# Reading a minibinder interface, side chain by side chain

The target is the UPF0122 protein DEO39_08365 from Eubacteriales.

Target sequence: MDSVQVCMLLDFYGQLLTERTREILELRFQEDMSLAEIAEDCGISRQAVHDAIHRGVASLTEYEEKLKLVERFTLQKKTISSAFAALEEHNEEKAKELLSTLVEEL

Starting minibinder: SPNENLSLEEKDKAYFEIFMIVRPVARIKDPKLQALHARIAEKEIKKIVGGNKMIKRFLDIFLPMVRELLKKRANQ

Predicted starting complex, target first:
Amino acid sequence: MDSVQVCMLLDFYGQLLTERTREILELRFQEDMSLAEIAEDCGISRQAVHDAIHRGVASLTEYEEKLKLVERFTLQKKTISSAFAALEEHNEEKAKELLSTLVEEL
Amino acid sequence: SPNENLSLEEKDKAYFEIFMIVRPVARIKDPKLQALHARIAEKEIKKIVGGNKMIKRFLDIFLPMVRELLKKRANQ
Repeated sequence: MDSVQVCMLLDFYGQLLTERTREILELRFQEDMSLAEIAEDCGISRQAVHDAIHRGVASLTEYEEKLKLVERFTLQKKTISSAFAALEEHNEEKAKELLSTLVEEL
Repeated sequence: SPNENLSLEEKDKAYFEIFMIVRPVARIKDPKLQALHARIAEKEIKKIVGGNKMIKRFLDIFLPMVRELLKKRANQ
């Protein structure tokens, strides 16, 4: 799983993690620190950092599998961008079609 | 204003704010309470529009669809 995907998961689900686990994931994926650098910064072993990252990513993945918040938001953003583009082209019929899918998700 | 078009980031933010205001209202089951909160939501959404023509055009299409959905759910 790449850093962009983990960052999105943290935005939606990071509050469900312990503060320690969230901090370690942020250092790894938002600050791009190495496991050795994180271990030194946090005062724990490299293995403990590795284990925290592994468990944290597994938890984030499980939350997304069950809740689909990132997937839904990504689709909604794409649909809205397309609807605005249709309005800029004066294609109200296409804009209505795109927006109807968003309304059905309310 | 000399530029009435929105950047991609501004469009995404406006949509997100509008959607997050409307979604809780759409999920209220009590029709009288829903109607009250819908009026509150319209006032909040007008602040986001801020006179922007593109956001207003979006809402002229979106809000009637939301109202129709709410009416349909109230009859169920």

Every structure and outcome here is a computer prediction, and none has been tested in the lab.

## Along the binder's first and third helices

What does leucine in place of Ala26 do to binding? This alanine, on the binder's first helix, only grazes the target's last residue, Leu106. Predicted binding suffers, so the starting design stays. The variant has no reliable placement on the target, perhaps because a larger side chain does not fit beside the end of the target chain.

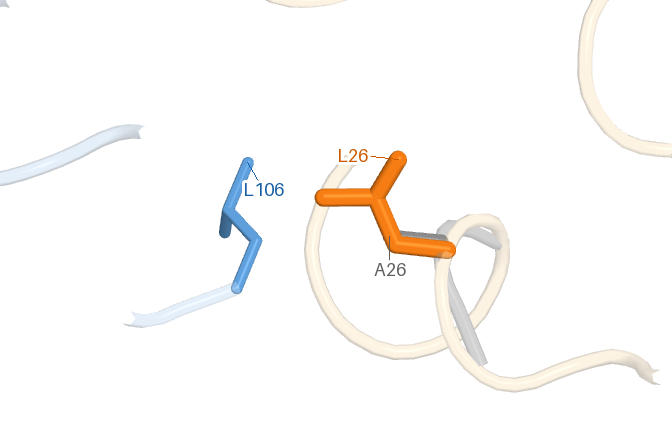
Leucine (orange) in place of Ala26 (gray), overlaid on the earlier design's pose, with target Leu106 in blue. Only one of the repeated predictions is pictured each time, with dashes for its possible hydrogen bonds; the text follows the consensus of the predictions, so the two can differ.

Would the complex be more or less stable with threonine in place of Asp12? The aspartate, also on the first helix, lies against target Lys77 and forms a salt bridge with it. The complex is predicted to be far more stable, and this becomes the best design so far. Thr12 only brushes target Lys77 and Ile80, but binder Leu8, Phe16 and Phe19 gain contacts with target Ser81, Gln76 and Glu105, respectively. Removing a charge near the nonpolar Ile80 may let the helix settle, outweighing the lost salt bridge.

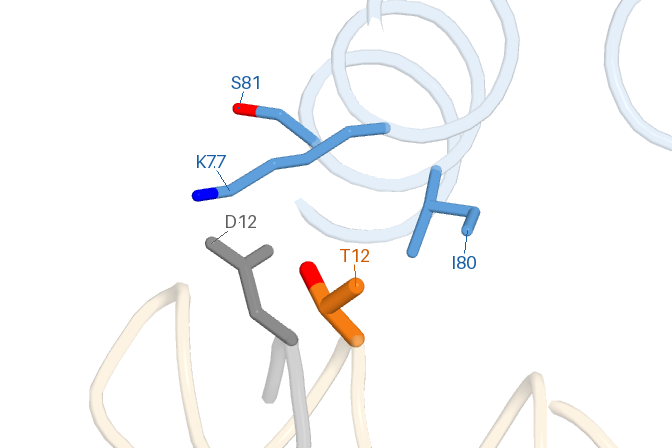
Threonine in place of Asp12, with target Lys77, Ile80 and Ser81.

Do we lose affinity with glutamate in place of Arg57? From the binder's third helix, the arginine rests on target Leu87 and hydrogen-bonds to its backbone. No, predicted affinity is kept, though the mutation is not adopted. Glu57 still leans on Leu87, which suggests that the hydrogen bond is dispensable.

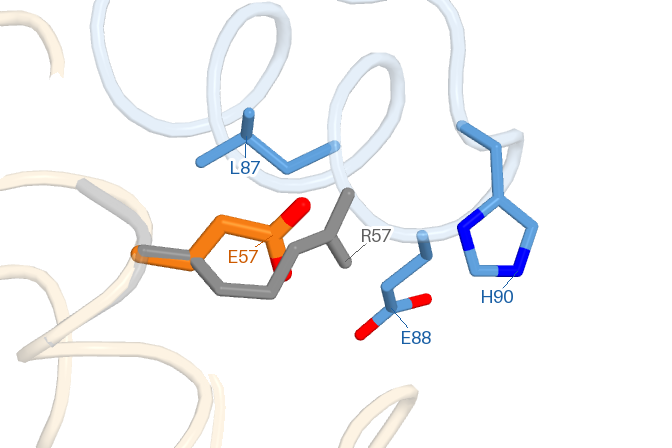
Glutamate in place of Arg57, with target Leu87, Glu88 and His90.

Is leucine in place of Tyr15 predicted to strengthen or weaken binding? This first-helix tyrosine sits against target Ile80 and Leu102. Predicted binding stays about the same, and the tyrosine remains. Leu15 meets target Ile80 and Phe84 while nearby contacts shuffle, so one hydrophobic arrangement seems to substitute for another.

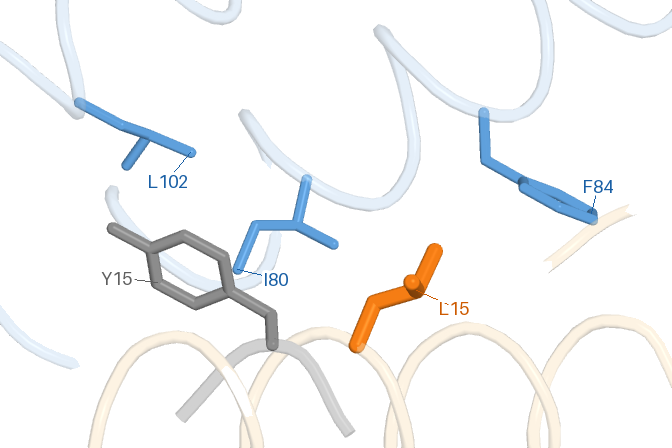
Leucine in place of Tyr15, with target Ile80, Phe84 and Leu102.

How does binding respond to glutamate in place of Met54, a third-helix residue lying across target Phe84, Leu87 and Glu88? Computed binding is essentially unaltered, and methionine stays. Glu54 gives up that packing and puts its negative charge near that of Glu88. Both changes look costly, so the contacts do not explain this result.

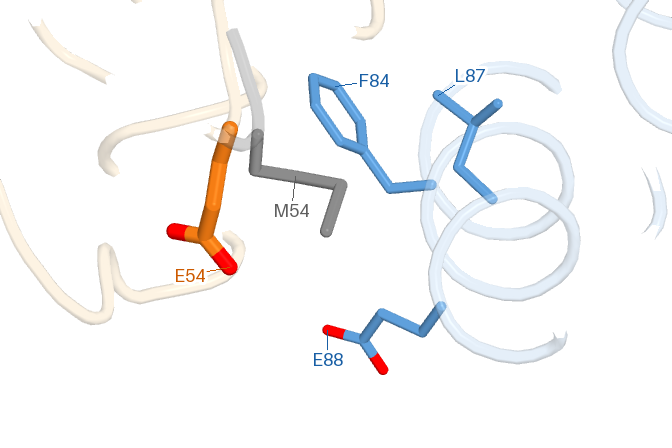
Glutamate in place of Met54, with target Phe84, Leu87 and Glu88.

## The target's chain end and hydrophobic face

If the binder had tryptophan in place of Val66, where its third helix meets target Leu106, would the complex be more or less stable? It is modelled as about equally stable, so valine is retained. The big ring hardly reaches Leu106. Small shifts elsewhere, including a new hydrogen bond from binder Arg57 to target His90, may compensate.

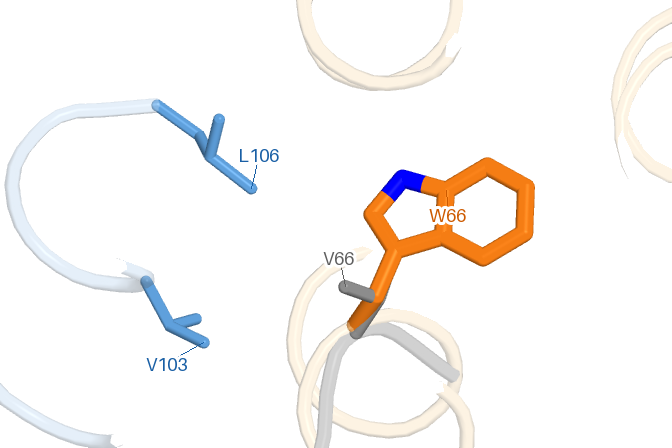
Tryptophan in place of Val66, with target Val103 and Leu106.

Does it cost affinity to put methionine in place of Arg27 and isoleucine in place of Arg57? Binder Arg27 hydrogen-bonds to the backbone of target Leu106, and Arg57 does the same at target Leu87 while resting on it. Yes, predicted affinity falls sharply, and the pair is dropped. No dependable bound arrangement emerges. Neither new side chain can donate a hydrogen bond, and since position 57 tolerates glutamate, suspicion leans toward the loss of Arg27. This trial cannot separate the two, however.

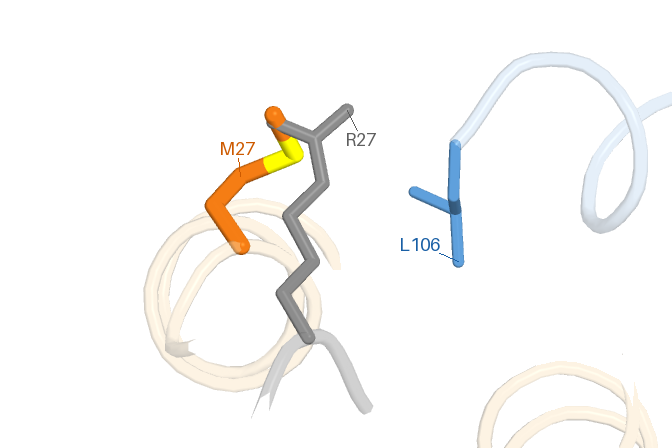
Methionine in place of Arg27, with target Leu106.

Should glutamine in place of Leu8, together with valine in place of Phe62, strengthen or weaken binding? Leu8 on the binder's first helix touches target Ser81, and Phe62 on its third touches target Val103. The pair is predicted to weaken binding greatly and is set aside. The binder's position becomes uncertain. Valine could leave a hollow and glutamine could be too polar, with either or both responsible.

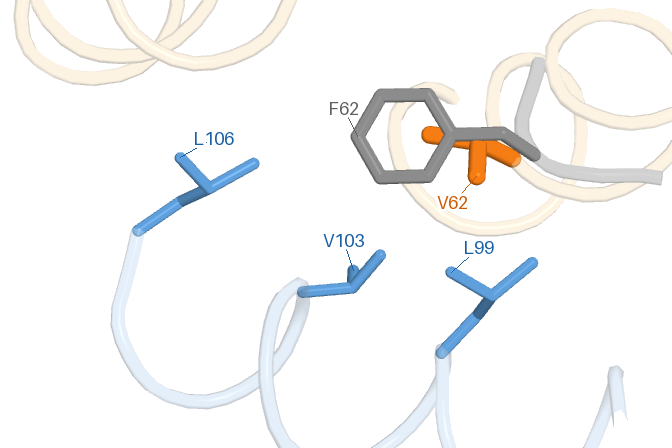
Valine in place of Phe62, with target Leu99, Val103 and Leu106.

What is the effect of isoleucine in place of both Arg57 and Phe58? On the binder's third helix, the arginine contacts target Leu87, while the phenylalanine lies against target Phe84 and Leu99. Predicted binding suffers, and neither mutation is kept. Ile57 still touches Leu87, and Ile58 reaches target Ala83, Phe84, Leu87 and Leu99, so the contacts offer little explanation. Isoleucine branches close to the backbone, and two in a row may suit a helix poorly.

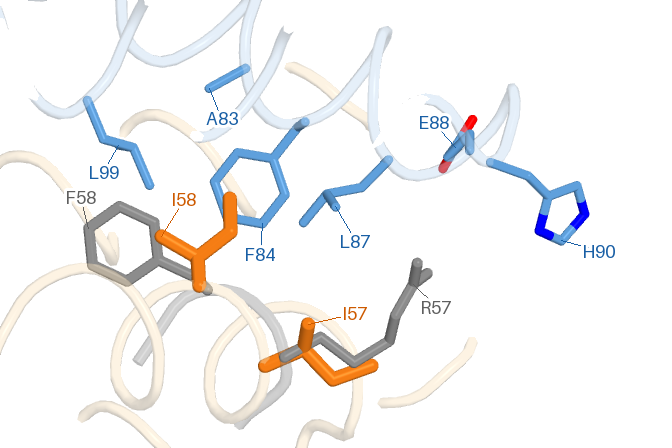
Isoleucine in place of both Arg57 and Phe58, with target Ala83, Phe84, Leu87, Glu88, His90 and Leu99.

Would the complex gain or lose stability with lysine in place of Tyr15, the binder's ring against target Ile80 and Leu102? It is predicted to be far less stable, so tyrosine stays. The variant finds no convincing way to sit on the target. Since leucine is tolerated here, the likely problem is bringing a charge onto a hydrophobic patch.

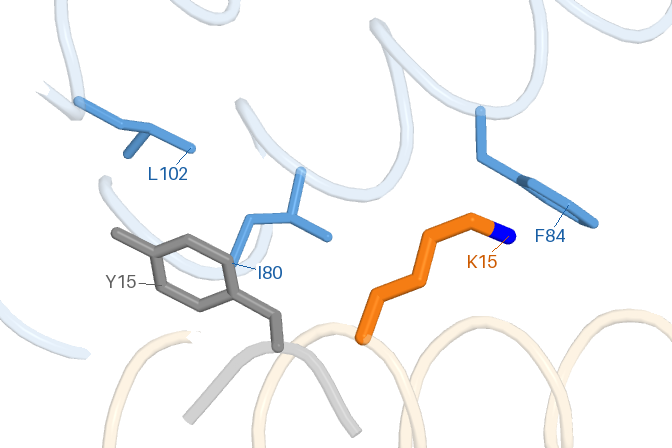
Lysine in place of Tyr15, with target Ile80, Phe84 and Leu102.

Do we give up affinity with methionine in place of Arg73? This arginine, late in the binder's third helix, hydrogen-bonds to the backbone of target Leu106. Yes, computed affinity drops steeply, and the arginine is kept. The resulting complex is too uncertain to read. A chain end offers oxygen atoms that suit a positive hydrogen-bond donor, so methionine probably removes an anchor.

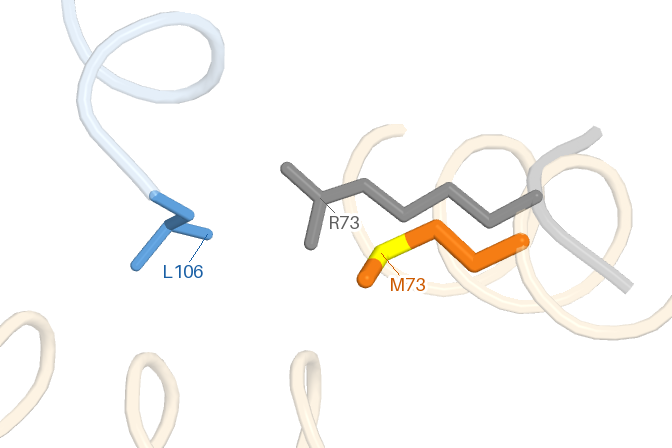
Methionine in place of Arg73, overlaid on the earlier design's pose, with target Leu106.

## Around target Phe84 and Leu106

Is binding expected to be stronger or weaker with leucine in place of Phe58, the binder's ring against target Phe84 and Leu99? It is predicted to be stronger, and Leu58 joins Thr12 in the best design so far. Leucine keeps both partners and adds target Ala83 and Leu87. Binder Leu8 and Tyr15 move onto Phe84, while binder Lys11 loses its salt bridge to target Glu88. Isoleucine reached the same partners in the earlier double mutation, so leucine's advantage may lie in its shape or its ease in a helix, though that trial also changed position 57.

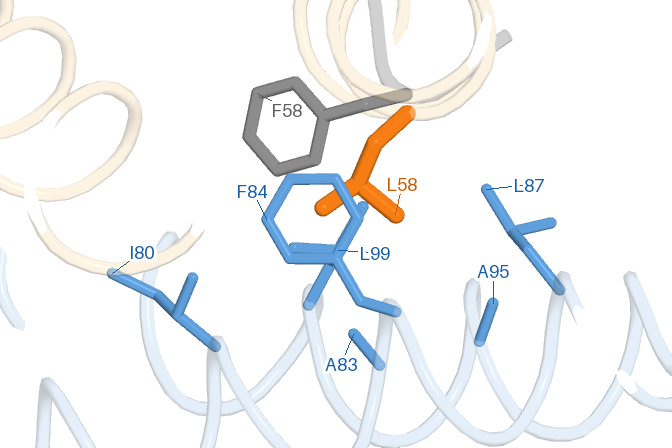
Leucine in place of Phe58, with target Ile80, Ala83, Phe84, Leu87, Ala95 and Leu99.

What happens to binding with phenylalanine in place of Arg73, one of the binder's links to the backbone of target Leu106? Modelled binding suffers, and the mutation is left behind. The ring makes no lasting contact with the target. Methionine also fares badly here, which suggests that bulk cannot replace arginine's charge and hydrogen bonding.

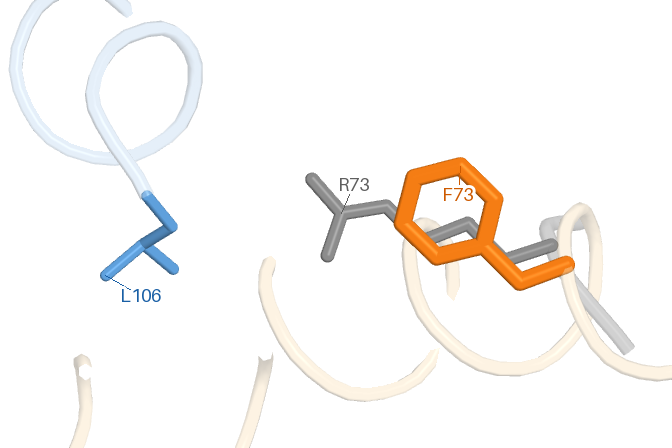
Phenylalanine in place of binder Arg73, with target Leu106.

Would valine in place of Phe19 make the complex more or less stable? In the best design so far, this first-helix ring touches target Gln76, Leu102 and Leu106. Predicted stability is about equal, and phenylalanine stays. Val19 merely skims Leu106, but binder Thr12 gains a hydrogen bond to target Ser81 and binder Lys11 regains its salt bridge, possibly offsetting the lost packing.

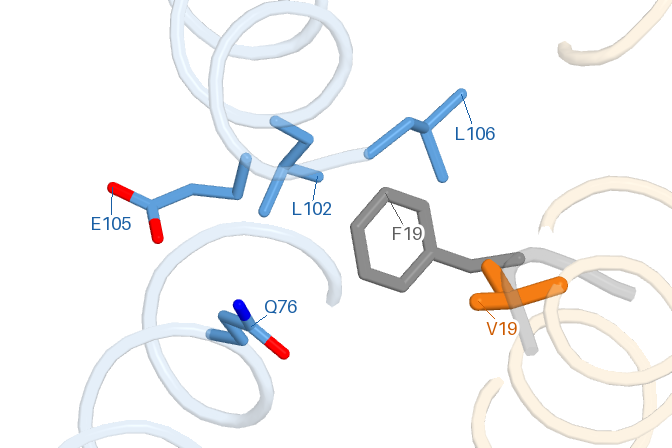
Valine in place of Phe19, with target Gln76, Leu102, Glu105 and Leu106.

Is affinity lost with asparagine in place of Met54, which still spans target Phe84, Leu87 and Glu88? Yes, predicted affinity falls, so the binder keeps methionine. The short, polar Asn54 makes only glancing contact with Phe84 and Glu88. Lost packing cannot be the whole story, because glutamate lost it too without a clear penalty. That trial came before Leu58, so the surroundings may matter.

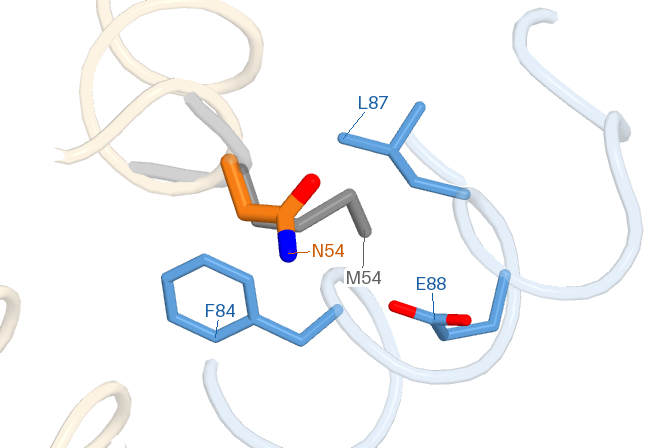
Asparagine in place of Met54, with target Phe84, Leu87 and Glu88.

## Facing target Ile80 and Glu92

Are phenylalanine in place of Tyr15 and tyrosine in place of Phe16 predicted to strengthen or weaken binding together? Binder Tyr15 now rests on target Ile80 and Phe84, and its neighbour on target Phe73, Gln76, Lys77 and Ile80. Predicted binding strengthens, and both mutations enter the best design so far. Phe15 adds target Leu99 to its partners, while Tyr16 lets go of Gln76 and binder Met20 leaves target Phe73. Shedding a hydroxyl may suit the hydrophobic patch at position 15, but neither mutation is tested alone, so the credit belongs to the pair.

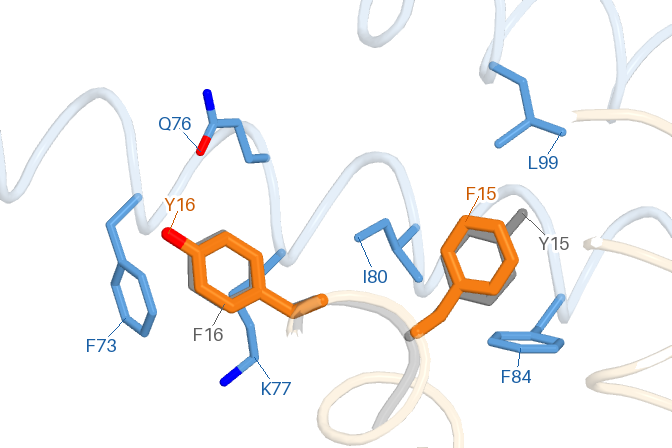
Phenylalanine in place of Tyr15 and tyrosine in place of Phe16, with target Phe73, Gln76, Lys77, Ile80, Phe84 and Leu99.

How is binding affected by aspartate in place of Phe15, which nestles among target Ile80, Phe84 and Leu99? Predicted binding suffers badly, and phenylalanine remains. The binder can no longer be placed with any certainty. As with lysine, the probable cost is pulling a charged group out of water and against nonpolar side chains.

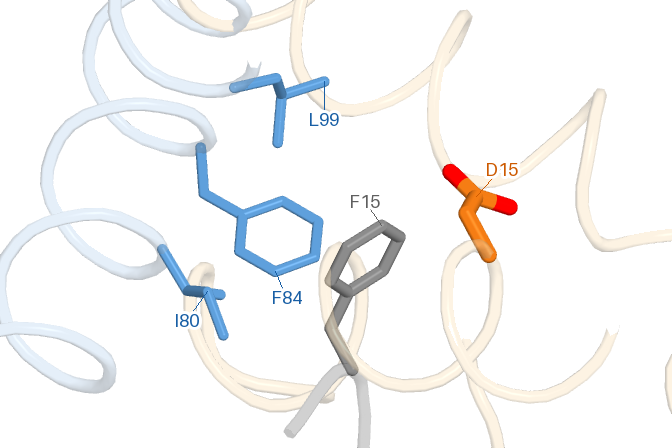
Aspartate in place of Phe15, overlaid on the earlier design's pose, with target Ile80, Phe84 and Leu99.

With lysine in place of Arg57, which now forms a salt bridge to target Glu92, would the complex be more or less stable? It is computed to be about equally stable, and arginine stays. Lys57 keeps the bridge and also touches target Leu87, so either long, positive side chain appears to serve.

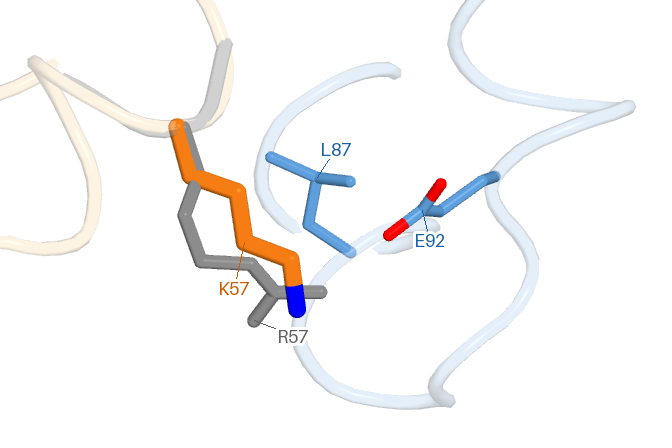
Lysine in place of Arg57, with target Leu87 and Glu92.

## The whole interface

The best design overall carries Thr12, Phe15, Tyr16 and Leu58, and is predicted to bind far better than the starting design.

Final sequence: SPNENLSLEEKTKAFYEIFMIVRPVARIKDPKLQALHARIAEKEIKKIVGGNKMIKRLLDIFLPMVRELLKKRANQ

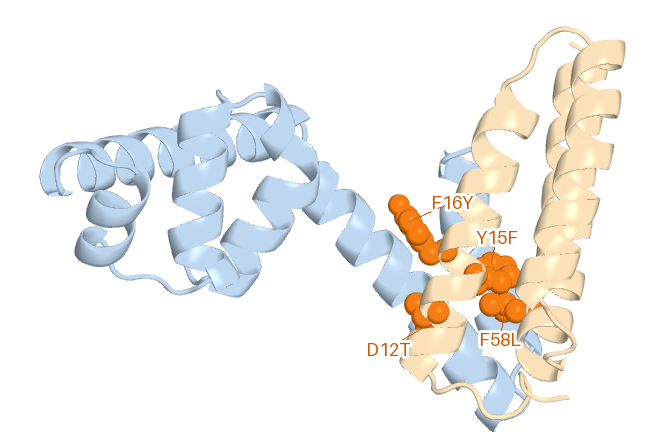
The final complex, with the target in pale blue, the binder in pale orange and the side chains that differ from the start as orange spheres.

The predictions favor a binder that covers the target's hydrophobic face with well-fitting nonpolar side chains. That means leucine at binder position 58, among target Ala83, Phe84, Leu87 and Leu99, and a hydrophobic residue at 15, best seen as phenylalanine paired with Tyr16. At position 12, they strongly favor threonine over aspartate, despite the salt bridge aspartate offers. Binder Ile61, Phe62, Met65 and Leu69 extend the packing along the target's last helix, although none is tested alone.

At the target's chain end, the predictions favor arginine at binder position 73 to hydrogen-bond with the backbone of Leu106. Binder Arg27, which finishes bonded to the backbone of target Glu105, may play a similar part, on weaker evidence.

There is more freedom elsewhere in the binder: position 57 accepts glutamate or lysine, 19 accepts valine and 66 accepts tryptophan. Position 54 gives mixed signals, making methionine the cautious choice. The predictions argue against a charge of either sign at 15, a nonpolar replacement at 73 and asparagine at 54, and against the pairings of Met27 with Ile57, Gln8 with Val62, and Ile57 with Ile58.